The target is the CRISPR-associated endoribonuclease Cas2 from Negativicutes, and the binder is a minibinder of 78 residues. Every structure and every change in binding described here was computed by a model that judges predicted interfaces; none was measured.

Target sequence: MRLILMFDLPTNTSTDKKNYNTFKKHIVNLGFCMLQYSIYTRIVKNNDDADKYIHRLKYNIPPKGSIRLLKITEKQYSNMLILQGNITYSEQLLENINQIIDL

Starting binder, the first template: DEEIIDILFILLDFLQMFTDFVEKMIDELEEEAEEEDPPDEHHHHHEHIIRFLKIIITILRQLMVLVQEFIEKIKQNQ

The two are predicted to dock like this:
Amino acid sequence: MRLILMFDLPTNTSTDKKNYNTFKKHIVNLGFCMLQYSIYTRIVKNNDDADKYIHRLKYNIPPKGSIRLLKITEKQYSNMLILQGNITYSEQLLENINQIIDL
Amino acid sequence: DEEIIDILFILLDFLQMFTDFVEKMIDELEEEAEEEDPPDEHHHHHEHIIRFLKIIITILRQLMVLVQEFIEKIKQNQ
Repeated sequence: MRLILMFDLPTNTSTDKKNYNTFKKHIVNLGFCMLQYSIYTRIVKNNDDADKYIHRLKYNIPPKGSIRLLKITEKQYSNMLILQGNITYSEQLLENINQIIDL
Repeated sequence: DEEIIDILFILLDFLQMFTDFVEKMIDELEEEAEEEDPPDEHHHHHEHIIRFLKIIITILRQLMVLVQEFIEKIKQNQ
């Protein structure tokens, strides 16, 4: 199971920028990994594990903008098409490890 | 293979707990530094410790990413 976190937060004022940076720091510290700008993901073991992270996210919600969370299967995530661009650094590192281990 | 995935989730949980602990330490030290308006010797020591802890938490976040990608790869092969 994987959580997909998507947000659109204002950065117009100094306060807005602080709230934006605080939220990003907290989600990264919760183990969310950047997939693309404003799109982050985290693997979770089950629905109980997902609910724990959803609860922790609710403590740090900034006052403005849009924040959405989607739960998907790992099969659905692995079927993602990269229509343009390159894999992330983390994805590249794992590909290199798999070549060494012969996975 | 399911045993390996379970071990990796346990590792991910340990890394998360350690990250949470380091984050709390950084937050507490930054709060203390803000309460001491005039700089002093304790303020300078807190800045060095905070910088070191920020390096540690960055490494922990990268390790959590790698563990998650390893779990993903194993699950895809099942």

The first step tested p.Asp6Lys, near the start of the binder's first helix. Once this mutation was made, the interaction with the target was predicted to be preserved as in the template. Asp6 had made only a marginal contact with the target's Lys45, and the new lysine made no steady contact at all. Elsewhere, the binder's Leu66 lost its packing against the target's Leu93. An acidic residue should suit Lys45 better than a basic one, but the contact was so slight that little probably depended on it. The template stayed as it was.

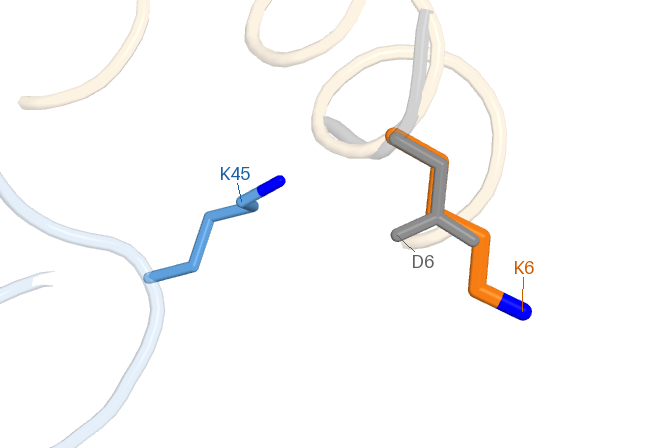
Close-up of p.Asp6Lys, with the old side chain in gray, the new one in orange and the target's Lys45 in blue. Here and below, any dashes link polar atoms that lie close in one sampled model; the text counts only contacts that most of the models share.

The next step tested p.Arg61Lys, in the binder's second helix. Under this mutation, the interface with the target was predicted to become weaker. Arg61 had packed on the target's Val28 and hydrogen-bonded to its Asn29. Lys61 kept both contacts and also packed on Asn29, while the binder's Lys73 lost its packing on the target's Asn98 some distance away. Positive charge was retained and the local contacts looked intact, so they do not explain the loss. Arg61 was kept.

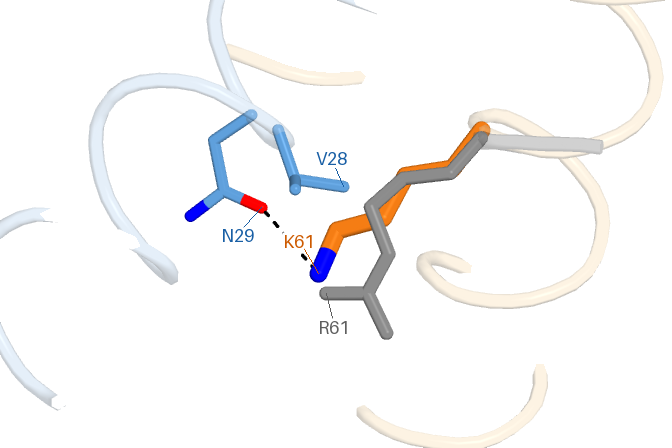
Close-up of p.Arg61Lys beside the target's Val28 and Asn29.

Then came p.Phe9Ala, in the first helix of the binder. With this mutation, the overall complex seemed far more loosely bound in the model. Phe9 had lain against the target's Ile43, Val44 and Lys45, covering part of a strand and the loop that follows it. With alanine there, the model no longer settled on a convincing way for the two proteins to dock. The likely reason is lost size: alanine is too small to replace the apolar surface of the phenylalanine ring. Phe9 was retained.

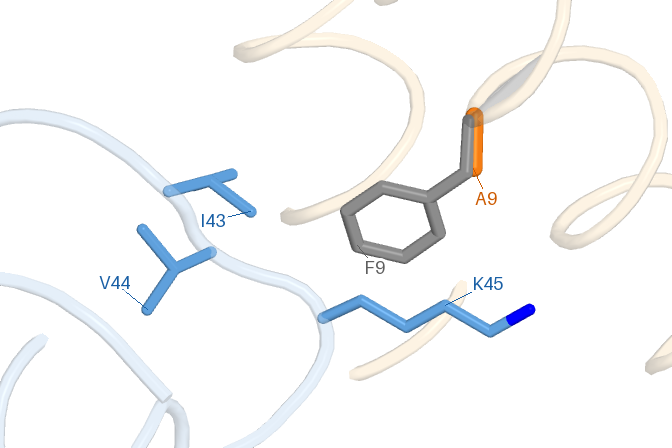
Close-up of p.Phe9Ala, laid onto the pose of the template, with the target's Ile43, Val44 and Lys45.

The following step combined p.Val65Ile and p.Gln68Ile, one helical turn apart in the binder's second helix. In the presence of the pair, binding to the target appeared greatly diminished by prediction. Val65 had packed on the target's Cys33. The Gln68 side chain had hydrogen-bonded to the target's backbone at Gly31 and Ile43, and had also packed on Arg42 and Ile43. Neither isoleucine could be placed in a reliable complex. Isoleucine's side chain cannot hydrogen-bond, so losing Gln68's polar contacts is a plausible cause, but the two mutations were never separated. Both original residues stayed.

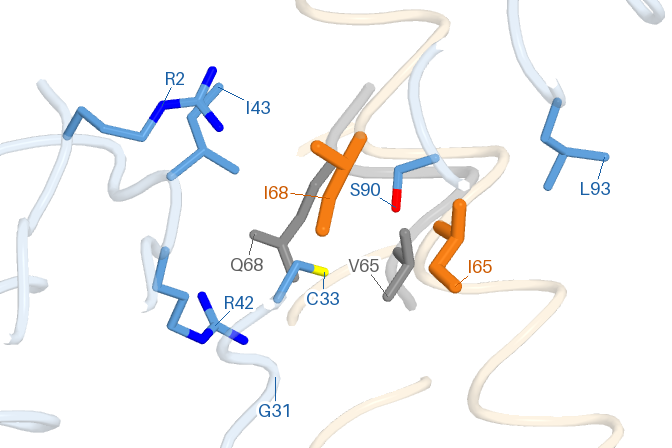
Close-up of p.Val65Ile and p.Gln68Ile, with the target's Gly31, Cys33, Arg42 and Ile43 among the residues drawn.

Next was p.Lys75Ile, near the end of the binder's second helix. Summary for this mutation: a predicted improvement. Lys75 had packed on the target's Glu74, and Ile75 did the same. Two contacts disappeared elsewhere, between the binder's Leu66 and the target's Leu93 and between the binder's Gln68 and the target's Arg42. An opposite charge facing Glu74 was given up, so the gain is not what simple charge pairing would suggest, and the listed contacts do not account for it. Ile75 was carried forward into a new template.

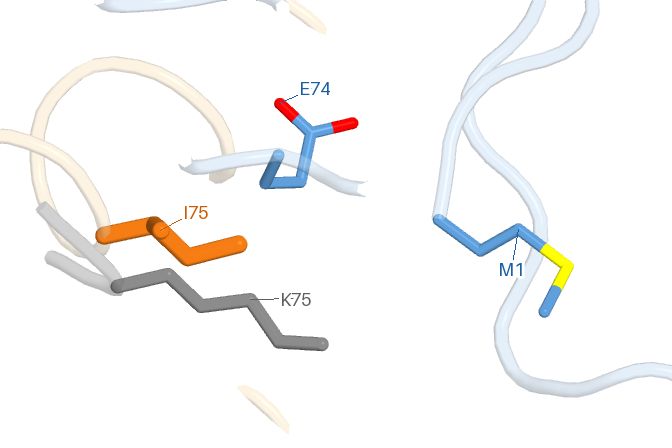
Close-up of p.Lys75Ile near the target's Met1 and Glu74.

Position 9 was then revisited with p.Phe9Arg. This mutation was likely a major setback, according to the model. The template's Phe9 still packed on the target's Ile43, Val44 and Lys45, and with arginine no dependable docking arrangement emerged. Arginine is long but charged, and it would bring positive charge towards Lys45. Since the small, neutral alanine had failed here as well, the shared cause is more probably the loss of a bulky aromatic side chain than charge alone. Phe9 remained in the template.

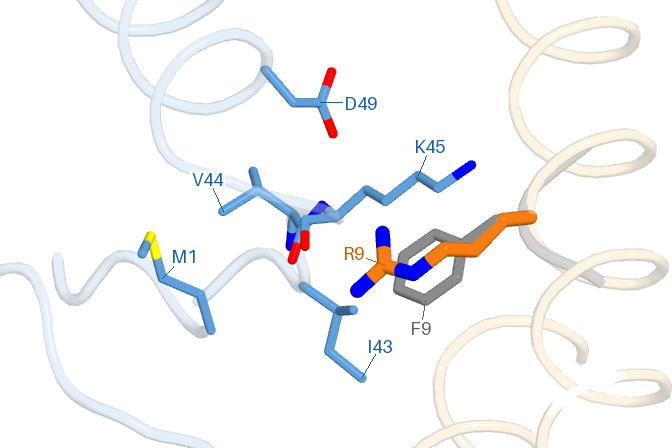
Close-up of p.Phe9Arg, laid onto the pose of the template, with the target's Ile43, Val44, Lys45 and Asp49 among the residues drawn.

The next step tested p.Phe52Pro, in the early part of the binder's second helix. Once it was made, the interaction with the target was predicted to be preserved as in the template. Neither Phe52 nor Pro52 had a steady contact with the target. Elsewhere, the binder's Asp6 formed a salt bridge with the target's Lys45, which brought no visible benefit. Being away from the interface probably explains why so marked a change of side chain mattered so little. Phe52 was kept.

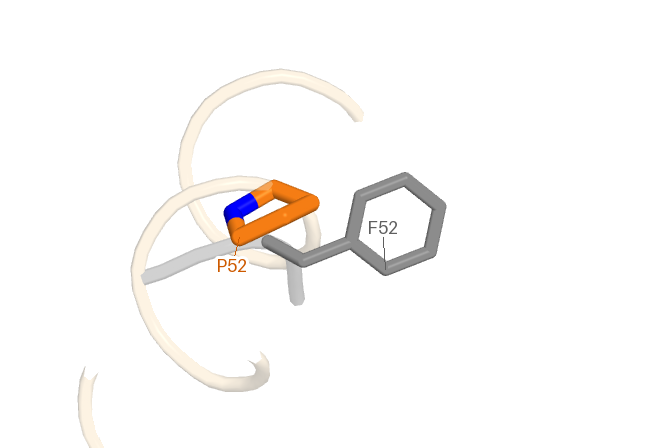
Close-up of p.Phe52Pro, where no target residue lies close enough to be drawn.

Two mutations followed together: p.Gln16Pro in the binder's first helix and p.Glu72Arg in its second. Under this pair, the interface with the target was predicted to become much weaker. The Gln16 side chain had hydrogen-bonded to the target's backbone at Asn29; the residue had also packed on Leu30 and Tyr53 and hydrogen-bonded to Arg42. Glu72 had formed a salt bridge with the target's Arg2. The modelled complex lost any trustworthy arrangement. Proline tends to disrupt a helix and lacks glutamine's polar side chain, while arginine would set like charge against Arg2. Either could be damaging, and this step cannot divide the blame. Gln16 and Glu72 stayed.

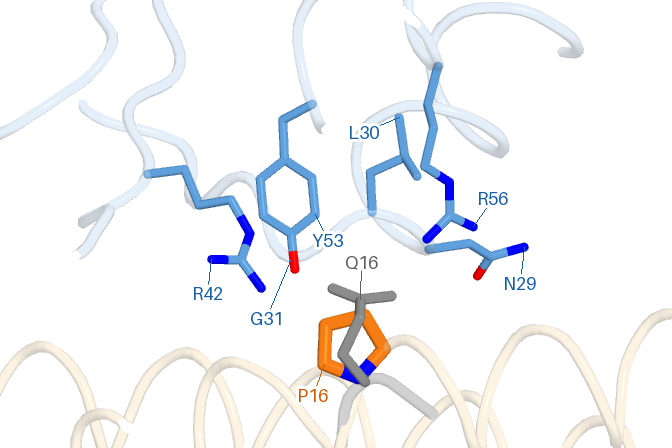
Close-up of p.Gln16Pro, laid onto the pose of the template, with the target's Asn29, Leu30, Arg42 and Tyr53 among the residues drawn.

The next step tested p.Ile57Val, in the binder's second helix. With this mutation, the overall complex seemed more loosely bound in the model. Ile57 had only grazed the target's Asn29, and Val57 did likewise. The binder's Thr19 lost its packing on the same asparagine. Valine is slightly smaller than isoleucine, but with the direct contact unchanged, the contacts give no firm explanation for the decline. Ile57 was retained.

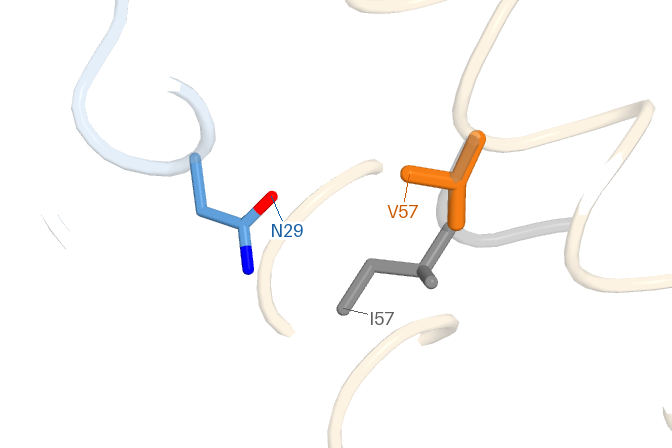
Close-up of p.Ile57Val beside the target's Asn29.

The step after that paired p.Glu23Gln, in the first helix, with p.Glu69Ile, in the second. In the presence of both, binding to the target appeared enhanced by prediction. Glu23 had hydrogen-bonded to and packed on the target's Asn29; Gln23 kept the hydrogen bond but not the packing. Glu69 had packed on the target's Tyr89, whereas Ile69 packed on Ser90 and Leu94. An apolar side chain should suit Leu94 better than a charged one, which may have helped, but the separate effects of the two mutations remain unknown. Gln23 and Ile69 both entered the new template alongside Ile75.

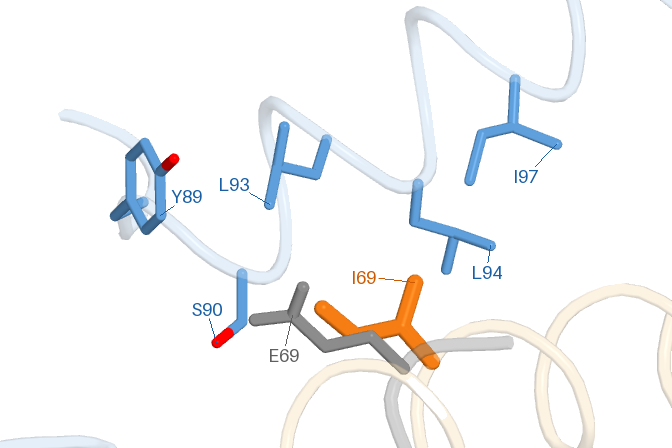
Close-up of p.Glu69Ile, with the target's Tyr89, Ser90, Leu93, Leu94 and Ile97.

Next came p.Arg61Leu with p.Asn77Ser, both in the binder's second helix. Summary for the pair: a neutral change, as predicted. Arg61 had packed on the target's Val28 and hydrogen-bonded to its Asn29. Leu61 packed on both residues but gave up the hydrogen bond. Asn77 had brushed the target's Asn98 and Ile101, and Ser77 touched nothing steadily. The binder's Thr19 and Met64 also lost their packing on the target's Asn29 and Gly31 respectively. Leucine's apolar contact with Val28 may have offset the missing hydrogen bond, though the paired change leaves that uncertain. The template was unchanged.

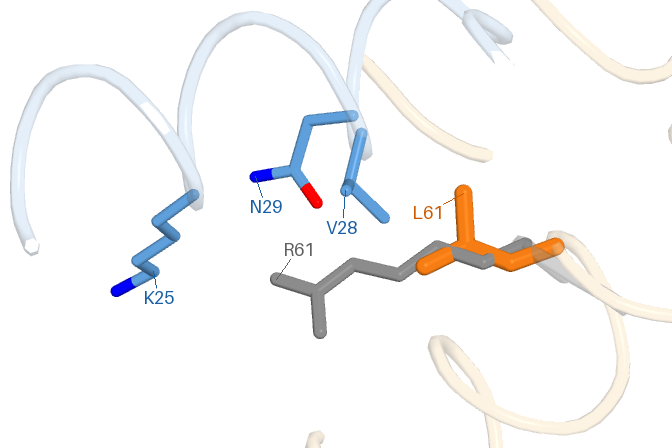
Close-up of p.Arg61Leu, with the target's Lys25, Val28 and Asn29.

The following step joined p.Leu12Val, in the first helix, to p.Asn77Ile, in the second. The pair was likely a setback, in the model's estimate. Leu12 had packed on the target's Arg42, while Val12 only skimmed it. Asn77 had lightly touched the target's Asn98 and Ile101; Ile77 kept just the faint contact with Ile101. Valine's smaller side chain probably covers Arg42 less well, but the contribution of position 77 was not isolated. Leu12 and Asn77 stayed.

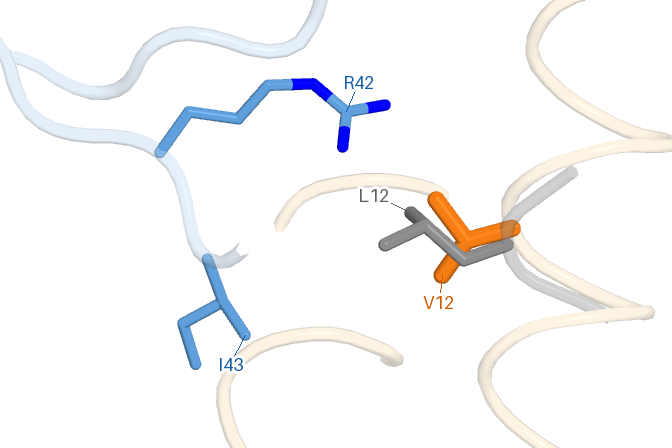
Close-up of p.Leu12Val beside the target's Arg42 and Ile43.

Position 61 was then tested alone with p.Arg61Asn. Once this mutation was made, the interaction with the target was predicted to be preserved as in the template. Asn61 retained both the packing on the target's Val28 and the hydrogen bond to its Asn29. Asparagine is shorter and uncharged, so a positive charge does not appear essential here. That makes the earlier decline with lysine, seen in the starting design, harder to explain by charge or local contacts. Arg61 was kept.

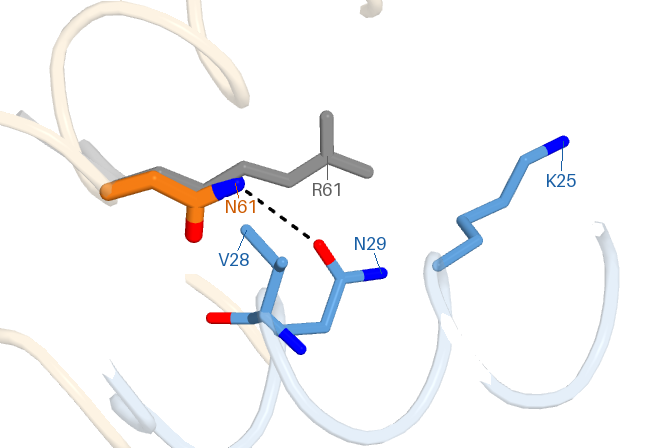
Close-up of p.Arg61Asn, with the target's Lys25, Val28 and Asn29.

The next step tested p.Glu2Lys, at the very beginning of the binder's first helix. Under this mutation, the interface with the target was predicted to become neither stronger nor weaker. Neither Glu2 nor Lys2 made a steady contact with the target. Even a reversal of charge probably has little effect at a position this detached from the interface. Glu2 remained.

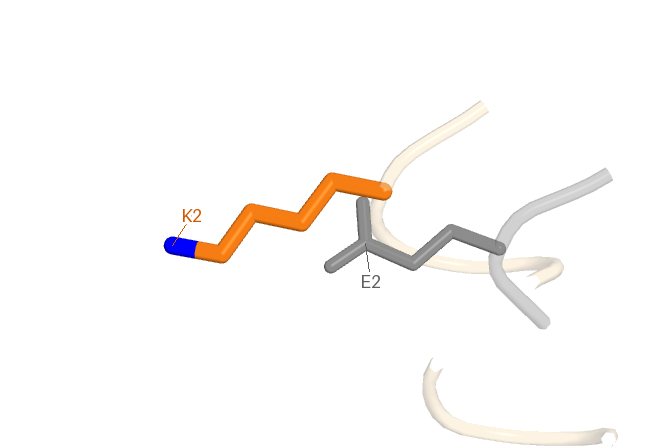
Close-up of p.Glu2Lys, where no target residue lies close enough to be drawn.

Then came p.Gln62Ile, in the binder's second helix. With this mutation, the overall complex seemed more tightly bound in the model. Gln62 had no steady contact with the target, whereas Ile62 packed on the target's Ile97 and Ile100. Nearby, the binder's Arg61 gained packing on Ile100, Val65 on Asn96 and Gln68 on Cys33. The likely reason is a match in polarity: an apolar side chain suits a patch of target isoleucines better than glutamine does. Ile62 was carried forward, joining Gln23, Ile69 and Ile75 in the template.

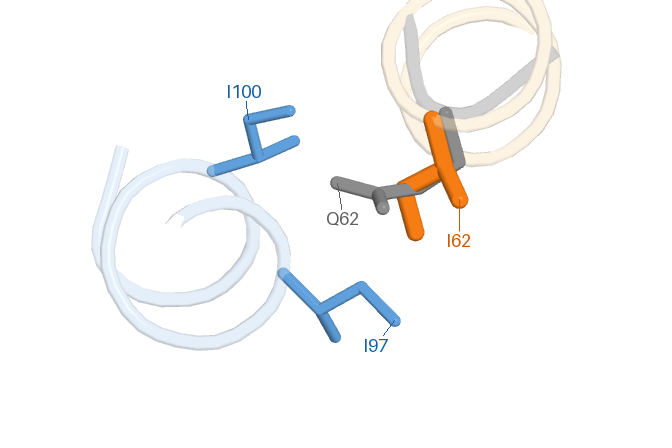
Close-up of p.Gln62Ile beside the target's Ile97 and Ile100.

The next step tested p.Thr19Val, in the binder's first helix. In the presence of this mutation, binding to the target appeared unaffected by prediction. Thr19 had packed on the target's Asn29, and Val19 did so too. The binder's Gln68 lost its packing on the target's Cys33. Threonine and valine are similar in size, which probably explains why the local contact survived the loss of a hydroxyl group. Thr19 stayed.

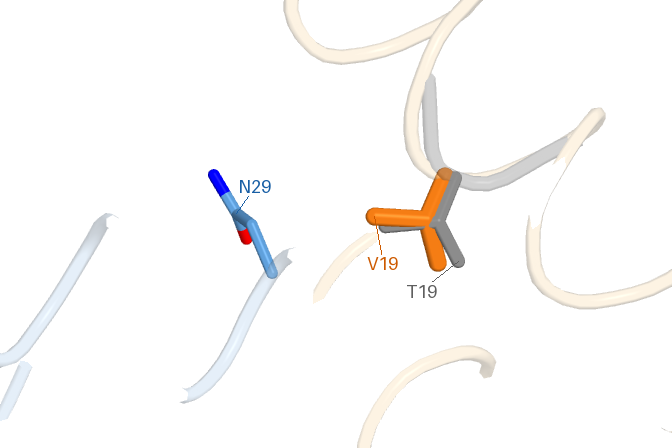
Close-up of p.Thr19Val beside the target's Asn29.

Another step combined p.Ile57Leu and p.Lys73Arg, both in the binder's second helix. Summary for the pair: a neutral change, as predicted. Leu57 made the same faint contact with the target's Asn29 as Ile57 had, and Arg73 packed on the target's Tyr89 just as Lys73 had. Both replacements preserved the general character of the side chain, apolar in one case and positively charged in the other, which fits the unchanged result. Neither mutation was adopted.

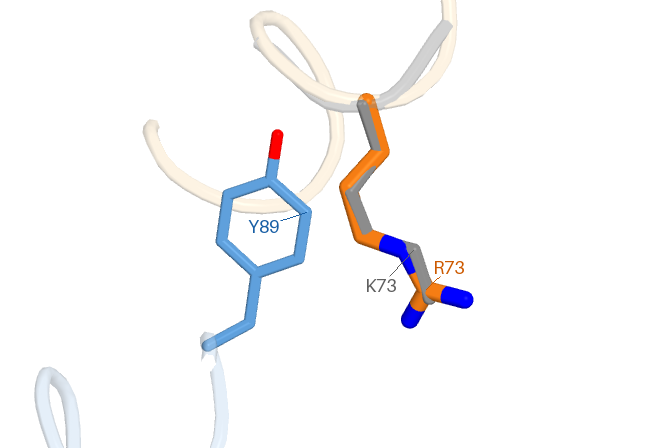
Close-up of p.Lys73Arg beside the target's Tyr89.

The best design was therefore the template carrying p.Glu23Gln, p.Gln62Ile, p.Glu69Ile and p.Lys75Ile, predicted to bind far better than the starting binder.

Final binder: DEEIIDILFILLDFLQMFTDFVQKMIDELEEEAEEEDPPDEHHHHHEHIIRFLKIIITILRILMVLVQIFIEKIIQNQ

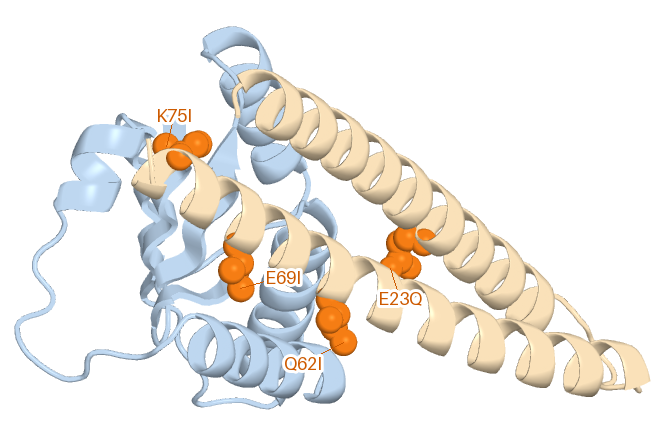
The whole final complex, with the target in pale blue, the binder in pale orange and the side chains that differ from the start shown as orange spheres.

For this target, the predictions favor a binder that keeps a large aromatic side chain at position 9, against the target's Ile43, Val44 and Lys45; neither a small residue nor a charged one served there. They also favor apolar side chains along the outer part of the second helix. The clearest case is Ile62, which met the target's Ile97 and Ile100. Ile75 was favored too, though its contacts do not show why, and Ile69 was favored only in company with Gln23.

The polar contacts deserve equal care. Gln16 and Gln68 reached the target's backbone through their side chains, and Glu72 paired with Arg2. Changes at these positions accompanied severe predicted losses, but always alongside a second mutation, so keeping all three is a cautious choice rather than a proven need. The same caution covers Val65, changed together with Gln68, and Leu12, changed together with Asn77.

Position 61 accepted asparagine, and leucine in a pair, yet lysine was disfavored in the starting design. Position 57 likewise gave mixed results: valine was unfavorable, while leucine was tolerated alongside Arg73. Threonine and valine were interchangeable at position 19. Positions 2, 6 and 52 had little or no contact and offered no gain from the changes tried. The predictions thus advise against shrinking or charging position 9, and against trading away the polar side chains that face the target's backbone and Arg2 without testing each change alone. Further apolar contact is best sought where the target itself is apolar, as it is around Ile97 and Ile100.